Client: The target is the bacterial regulatory protein RecX.

Target sequence: MNDREYALRKARLMAEKGWGNFPIRLALMDLKIPEGLVDDALNRVSKEFGEEERITMLLEKRKGLEREKMIRFLTGRGFAFEKIFEILGGVDS

Starting minibinder: SEEEERRIRELARRIVREIRRDAEARRRFIRELRERSRDLPPEDRREARGFIRFLEEVPPRDLEEESPIVLLHLEAVLARIIAAILRR

Predicted starting complex, target first:
Amino acid sequence: MNDREYALRKARLMAEKGWGNFPIRLALMDLKIPEGLVDDALNRVSKEFGEEERITMLLEKRKGLEREKMIRFLTGRGFAFEKIFEILGGVDS
Amino acid sequence: SEEEERRIRELARRIVREIRRDAEARRRFIRELRERSRDLPPEDRREARGFIRFLEEVPPRDLEEESPIVLLHLEAVLARIIAAILRR
């Protein structure tokens, strides 16, 4: 399996498990995958299953969780802060 | 420059660690960041608002302990915001 195929497979698996793009990038860099291929994999996975969709999936699975605890959970999954708060909302949610 | 980017990352790292430990320092930092980020391009303003909102809603005691991913994420975000402010 070449680096391109491996990077994409790894990124898809992590996204399906509910990881944000930041830890996926770190994992691929730790595997010494070239930066261009890391970018390609993240771009493709983001089009297939965006961070907003991953956050929504996790929210549906954890409906009873308090807002503060949900923010902590999603932050630990490495999602962009602007995406977290876009989905959770502010004063109006 | 490369040297400037390195200094900004080091500054962001120090700030993140300070505001996690000291609530008063965190409150002052939030006020200052909110003021300095008002003039940024929309994308940078959204990032700064998200960072501020996180700091407001998740007290340092309640942050995921010692998670390297969270720390690296906070540092990276703050470094981008600082760089954007300095480019103004």

Consultant: Every structure and binding outcome here comes from computed models of the complex, not from measurement.

Client: Is the binder substitution pair F51W and R53F harmful or helpful?

Consultant: Neither, apparently: predicted binding is about the same, so the start remains the best design so far. Where F51 grazes target F81, W51 rests against target T75 and F81. F53 meets target I71, giving up the arginine's contacts with target F85 and G89, and binder E57 loses its salt bridge to target R67. Gains and losses may cancel.

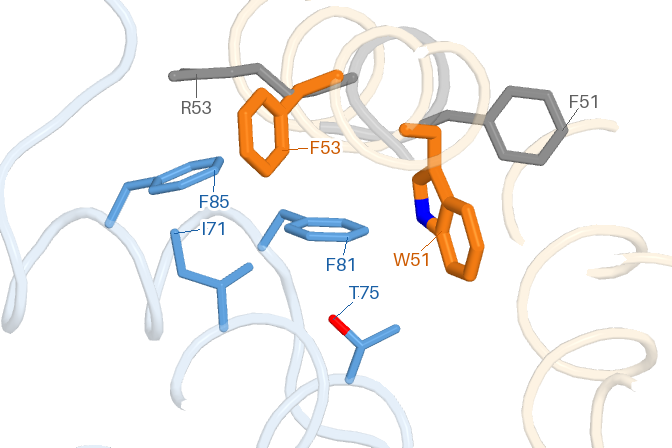
R53F and F51W near target I71, T75, F81 and F85, with the old binder laid onto the new pose, old side chains gray, new ones orange and target residues blue. The close-ups each come from a single predicted structure, whose polar contacts are dashed; the text counts only contacts that most of the models share.

Client: Does H73N do anything to binding at all?

Consultant: Yes, it greatly weakens predicted binding. In binder helix 4, H73 lies against target F22 and F81 and hydrogen-bonds to the backbone of target F79. Asparagine keeps F22 but bonds to the backbone of target T75 instead. Losing the F79 and F81 contacts may be the cost here.

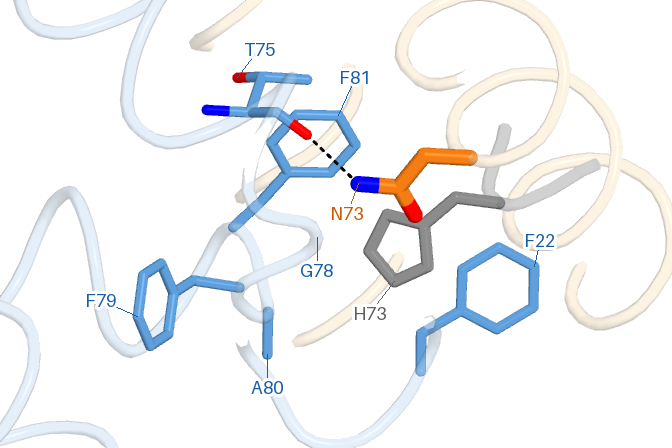
H73N near target F22, T75, F79 and F81.

Client: Should F54N be considered a gain-of-binding mutant?

Consultant: No, it loses a great deal of predicted binding. F54, in binder helix 3, nestles among target I71, T75, F81 and F85. The mutant cannot be placed reliably, so its contacts are unknown, but a small polar side chain probably suits this largely hydrophobic patch poorly.

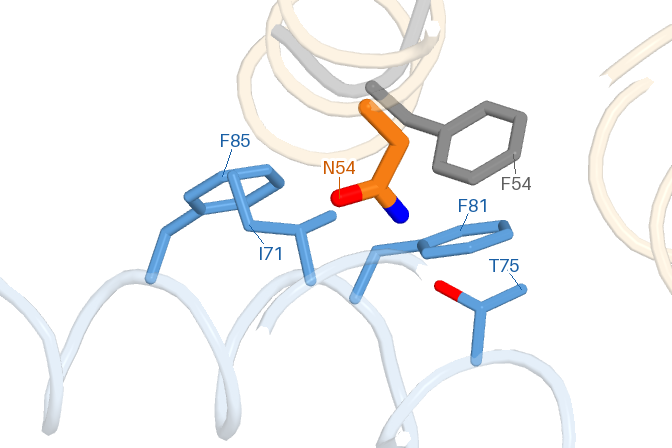
F54N laid onto the earlier design's pose, near target I71, T75, F81 and F85.

Client: Is E64Q together with H73N harmful or helpful?

Consultant: Harmful, apparently, by a large predicted margin. Binder loop position 64 has no lasting target contact as either residue, while N73 only brushes the surface that histidine engages. Since H73N alone is also very costly, it is the likely cause.

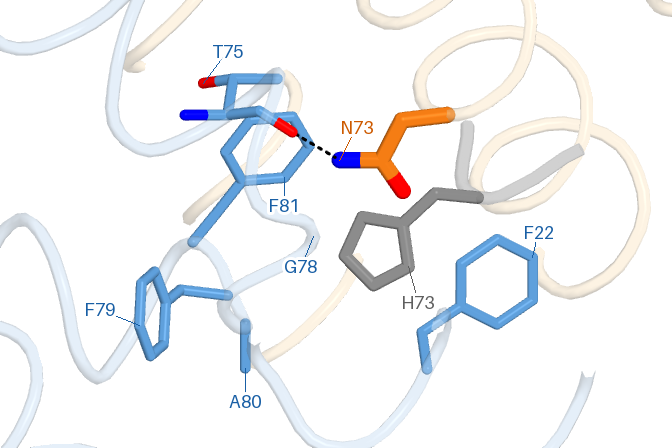
H73N beside target F22, T75, G78 and F79.

Client: Do R46Y and L72W do anything to binding at all?

Consultant: Yes, together they sharply weaken modelled binding. In binder helix 3, Y46 turns a glancing contact with target E82 into packing and hydrogen-bonds to target E86. In helix 4, W72 keeps target F22 and adds L26. However, binder F54 loses target F85, and binder R53 its bond to target G89. The larger rings may shift the fit, though neither can be singled out.

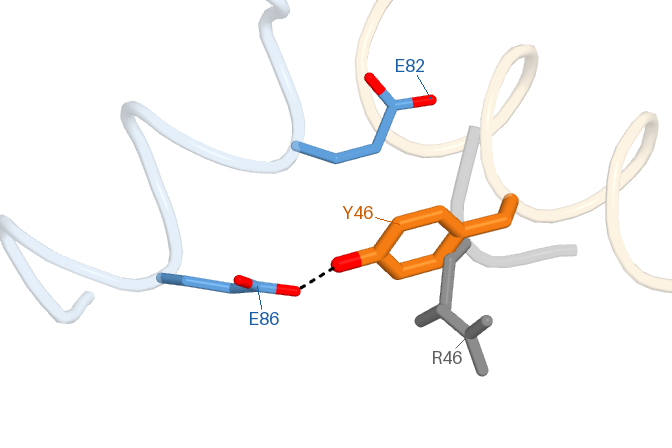
R46Y near target E82 and E86.

Client: Should G50W with E57Y be considered a gain-of-binding mutant?

Consultant: No, predicted binding falls steeply. In binder helix 3, G50 hardly meets the target, whereas W50 reaches target E82, F85, E86 and V91. Y57 adds packing but forfeits the salt bridge to target R67, and binder F54 loses target I71. The added contacts seemingly cannot make up for those displaced.

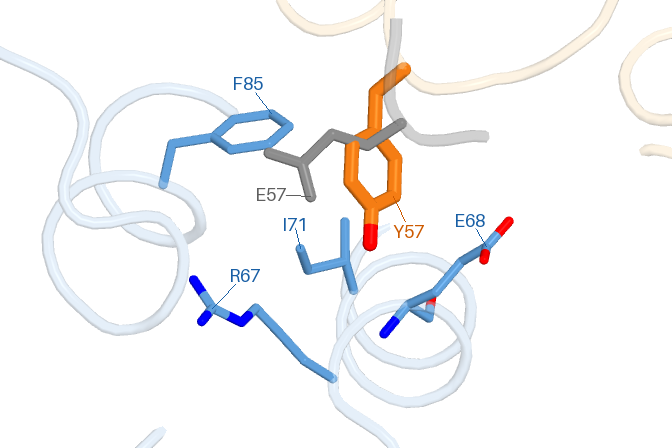
E57Y near target R67, E68, I71 and F85.

Client: Is E47N harmful or helpful?

Consultant: Harmful, apparently, in the prediction. Neither residue at this binder helix 3 position touches the target consistently. Binder R53 loses its bond to target G89 while binder F51 gains target F81, so the contacts offer no clear explanation.

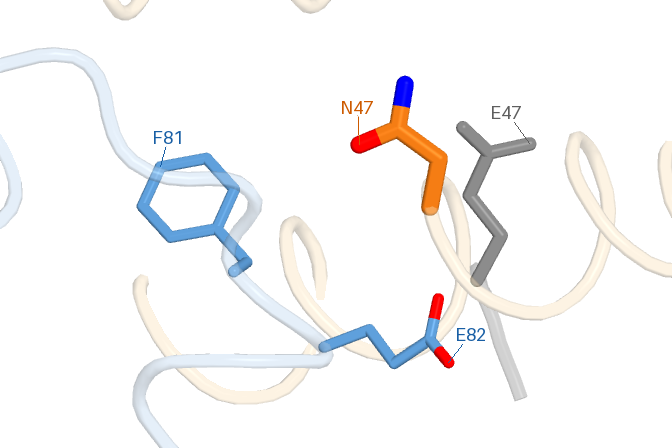
E47N near target F81 and E82.

Client: Do E64D and L72K do anything to binding at all?

Consultant: Yes, the pair weakens predicted binding. Binder position 64 still has no stable contact, and K72 lies against target F22 as leucine does. A charge beside that ring may be unfavorable, but the two substitutions are not separated.

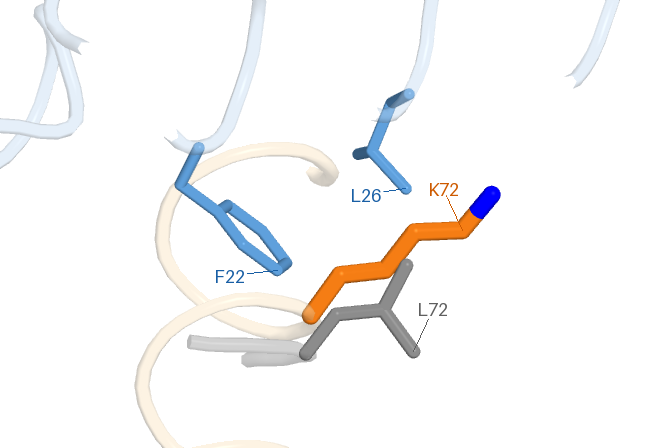
L72K near target F22 and L26.

Client: Should R53Y be considered a gain-of-binding mutant?

Consultant: No, it is expected to lose binding. Tyrosine removes a like-charge pairing with target R67, keeps target F85 and adds I71, but drops the backbone hydrogen bond to target G89. The neutral mutant containing R53F also lacks that bond, so its loss is at most a partial explanation.

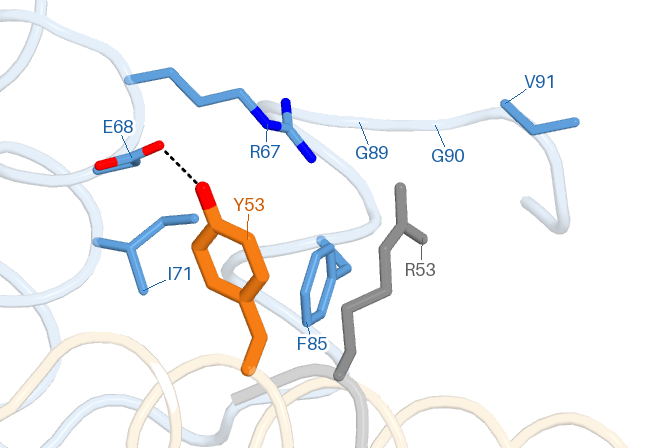
R53Y near target R67, I71, F85 and G89.

Client: Is V58Q harmful or helpful?

Consultant: Harmful, apparently, with a large predicted loss. V58, in a binder loop, sits against target I71 and R72, which glutamine only skims. A compact hydrophobic side chain probably fits there better than a flexible polar one.

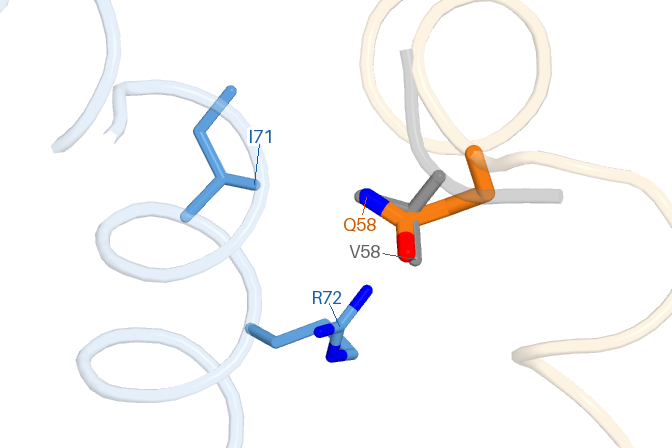
V58Q near target I71 and R72.

Client: Does V77W do anything to binding at all?

Consultant: Yes, it severely weakens computed binding. Both residues contact target F81 from binder helix 4, but binder R53 now loses its bond to target G89, and binder E47 approaches the like-charged target E82. Tryptophan's bulk may disturb how the helices sit.

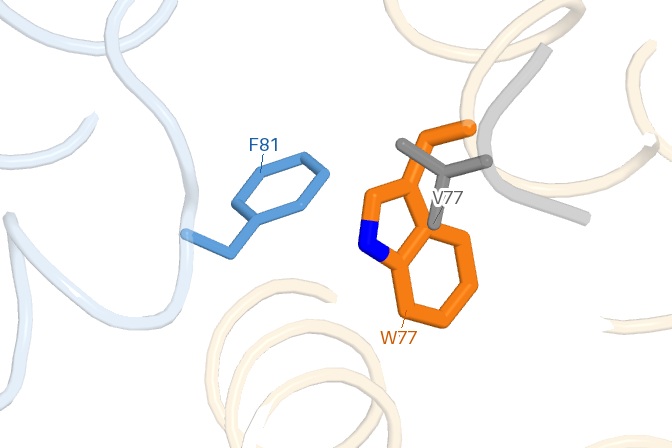
V77W near target F81.

Client: Should V70F be considered a gain-of-binding mutant?

Consultant: Yes, it gains a great deal of predicted binding and becomes the best design so far. From binder helix 4, valine contacts only target T75, while phenylalanine spans R72, T75 and G76. The ring plausibly fills space left open by the glycine. Binder F51 also settles against target F81, and binder H73 against target T75.

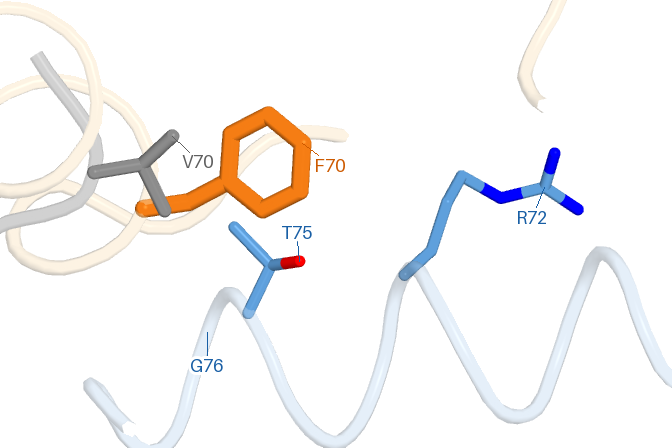
V70F near target R72, T75 and G76.

Client: With F70 carried forward, is L74V plus E75I harmful or helpful?

Consultant: Helpful, apparently: predicted binding improves, making this the best design so far. In binder helix 4, V74 only grazes target F81, which leucine contacts fully, and position 75 has no stable target contact either way. Those contacts do not explain the gain, and neither substitution can take the credit alone.

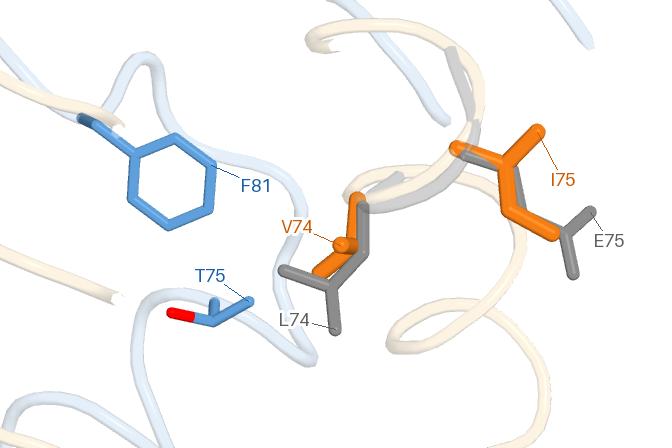
L74V and E75I near target T75 and F81.

Client: On top of F70, V74 and I75, do D62K and L72A do anything to binding at all?

Consultant: Not really, the pair is predicted to be neutral and is not kept. Unlike D62, binder loop residue K62 reaches target R72, though their like charges may offset the packing. Binder A72 still touches target F22 despite its small size.

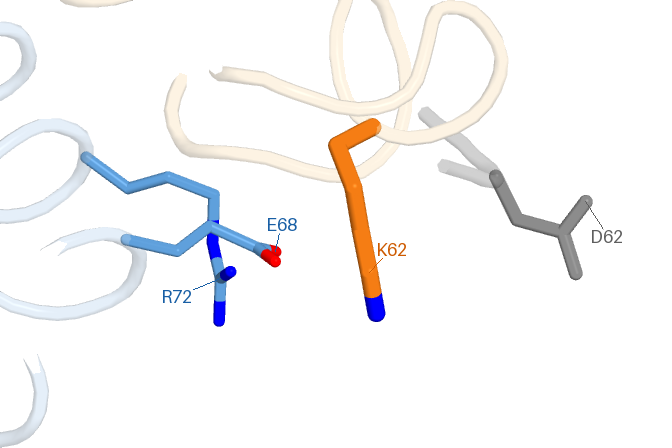
D62K near target E68 and R72, with the old binder laid onto the new pose.

Client: Should H73N be considered a gain-of-binding mutant in this background?

Consultant: No, predicted binding is neutral, and H73 stays. Asparagine again lacks target F81, but now hydrogen-bonds to the backbones of both target T75 and F79 while touching F22 and G78. Keeping the F79 bond may explain why a previously costly substitution is tolerated here.

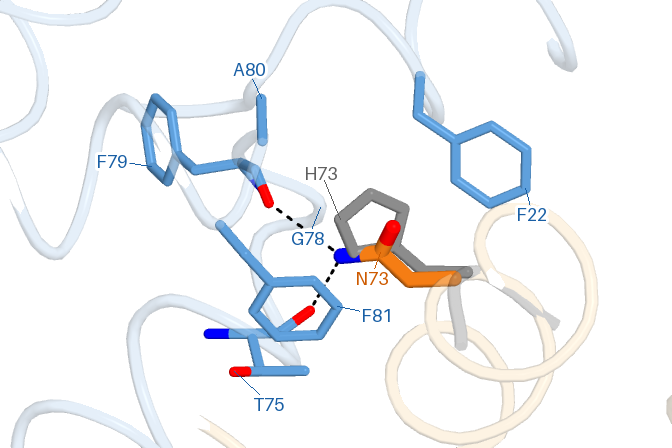
H73N among target F22, T75, G78, F79 and F81.

Client: Is F70E harmful or helpful?

Consultant: Harmful, apparently, as modelled binding weakens. Glutamate keeps target T75 but loses R72 and G76, and forms no salt bridge with that arginine. Like valine, it covers less than the ring does, suggesting that broad packing matters at this position.

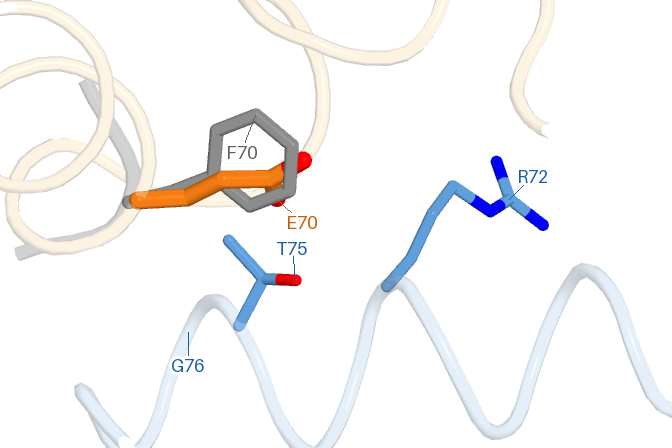
F70E near target R72, T75 and G76.

Client: Does D62K alone do anything to binding at all?

Consultant: Not really, it is neutral in the prediction and is not kept. Lysine again meets target R72 where aspartate has no stable contact, perhaps balancing packing against repulsion. This suggests that L72A also has little effect in the earlier pair.

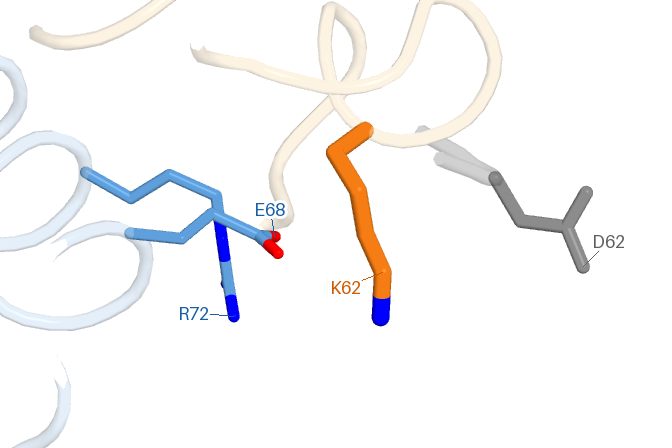
D62K near target E68 and R72.

Client: Which design is best overall?

Consultant: The one carrying V70F, L74V and E75I. Its interface is confidently modelled, and it is predicted to bind far better than the start.

Final sequence: SEEEERRIRELARRIVREIRRDAEARRRFIRELRERSRDLPPEDRREARGFIRFLEEVPPRDLEEESPIFLLHVIAVLARIIAAILRR

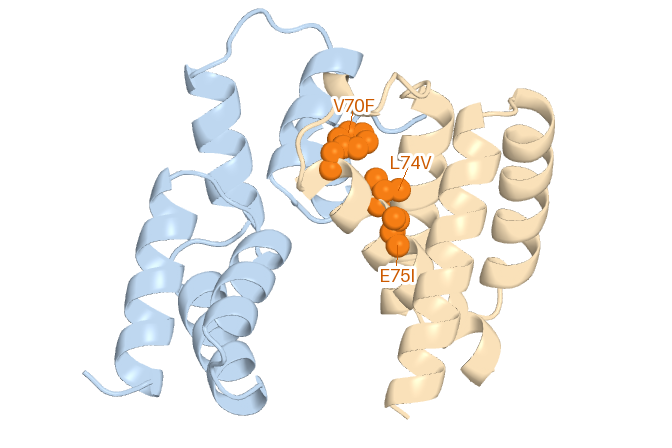
The whole final complex, with the target pale blue, the binder pale orange and the side chains changed by V70F, L74V and E75I as orange spheres.

Client: What does this target want from a binder?

Consultant: The predictions favor well-fitted hydrophobic packing across target I71, T75, F81 and F85. On the binder, that means an aromatic ring at 54, another at 70 reaching target R72 and G76, and compact nonpolar residues at 58 and 77. Binder V74 and I75 are favored as a pair.

They also favor keeping several polar links. Binder position 73 does best when it hydrogen-bonds to the target F79 backbone, which histidine manages more consistently than asparagine. Binder R53 bonding to target G89 and binder E57 pairing with target R67 look worth keeping, on weaker evidence. Beside target F22, either leucine or alanine appears adequate at binder 72.

The models argue against the polar replacements tried at binder 54, 58 and 70, and against E47N, R53Y and V77W. Extra bulk deserves caution, since the mutants with tryptophan at 50 or 72 gain contacts yet lose much predicted binding.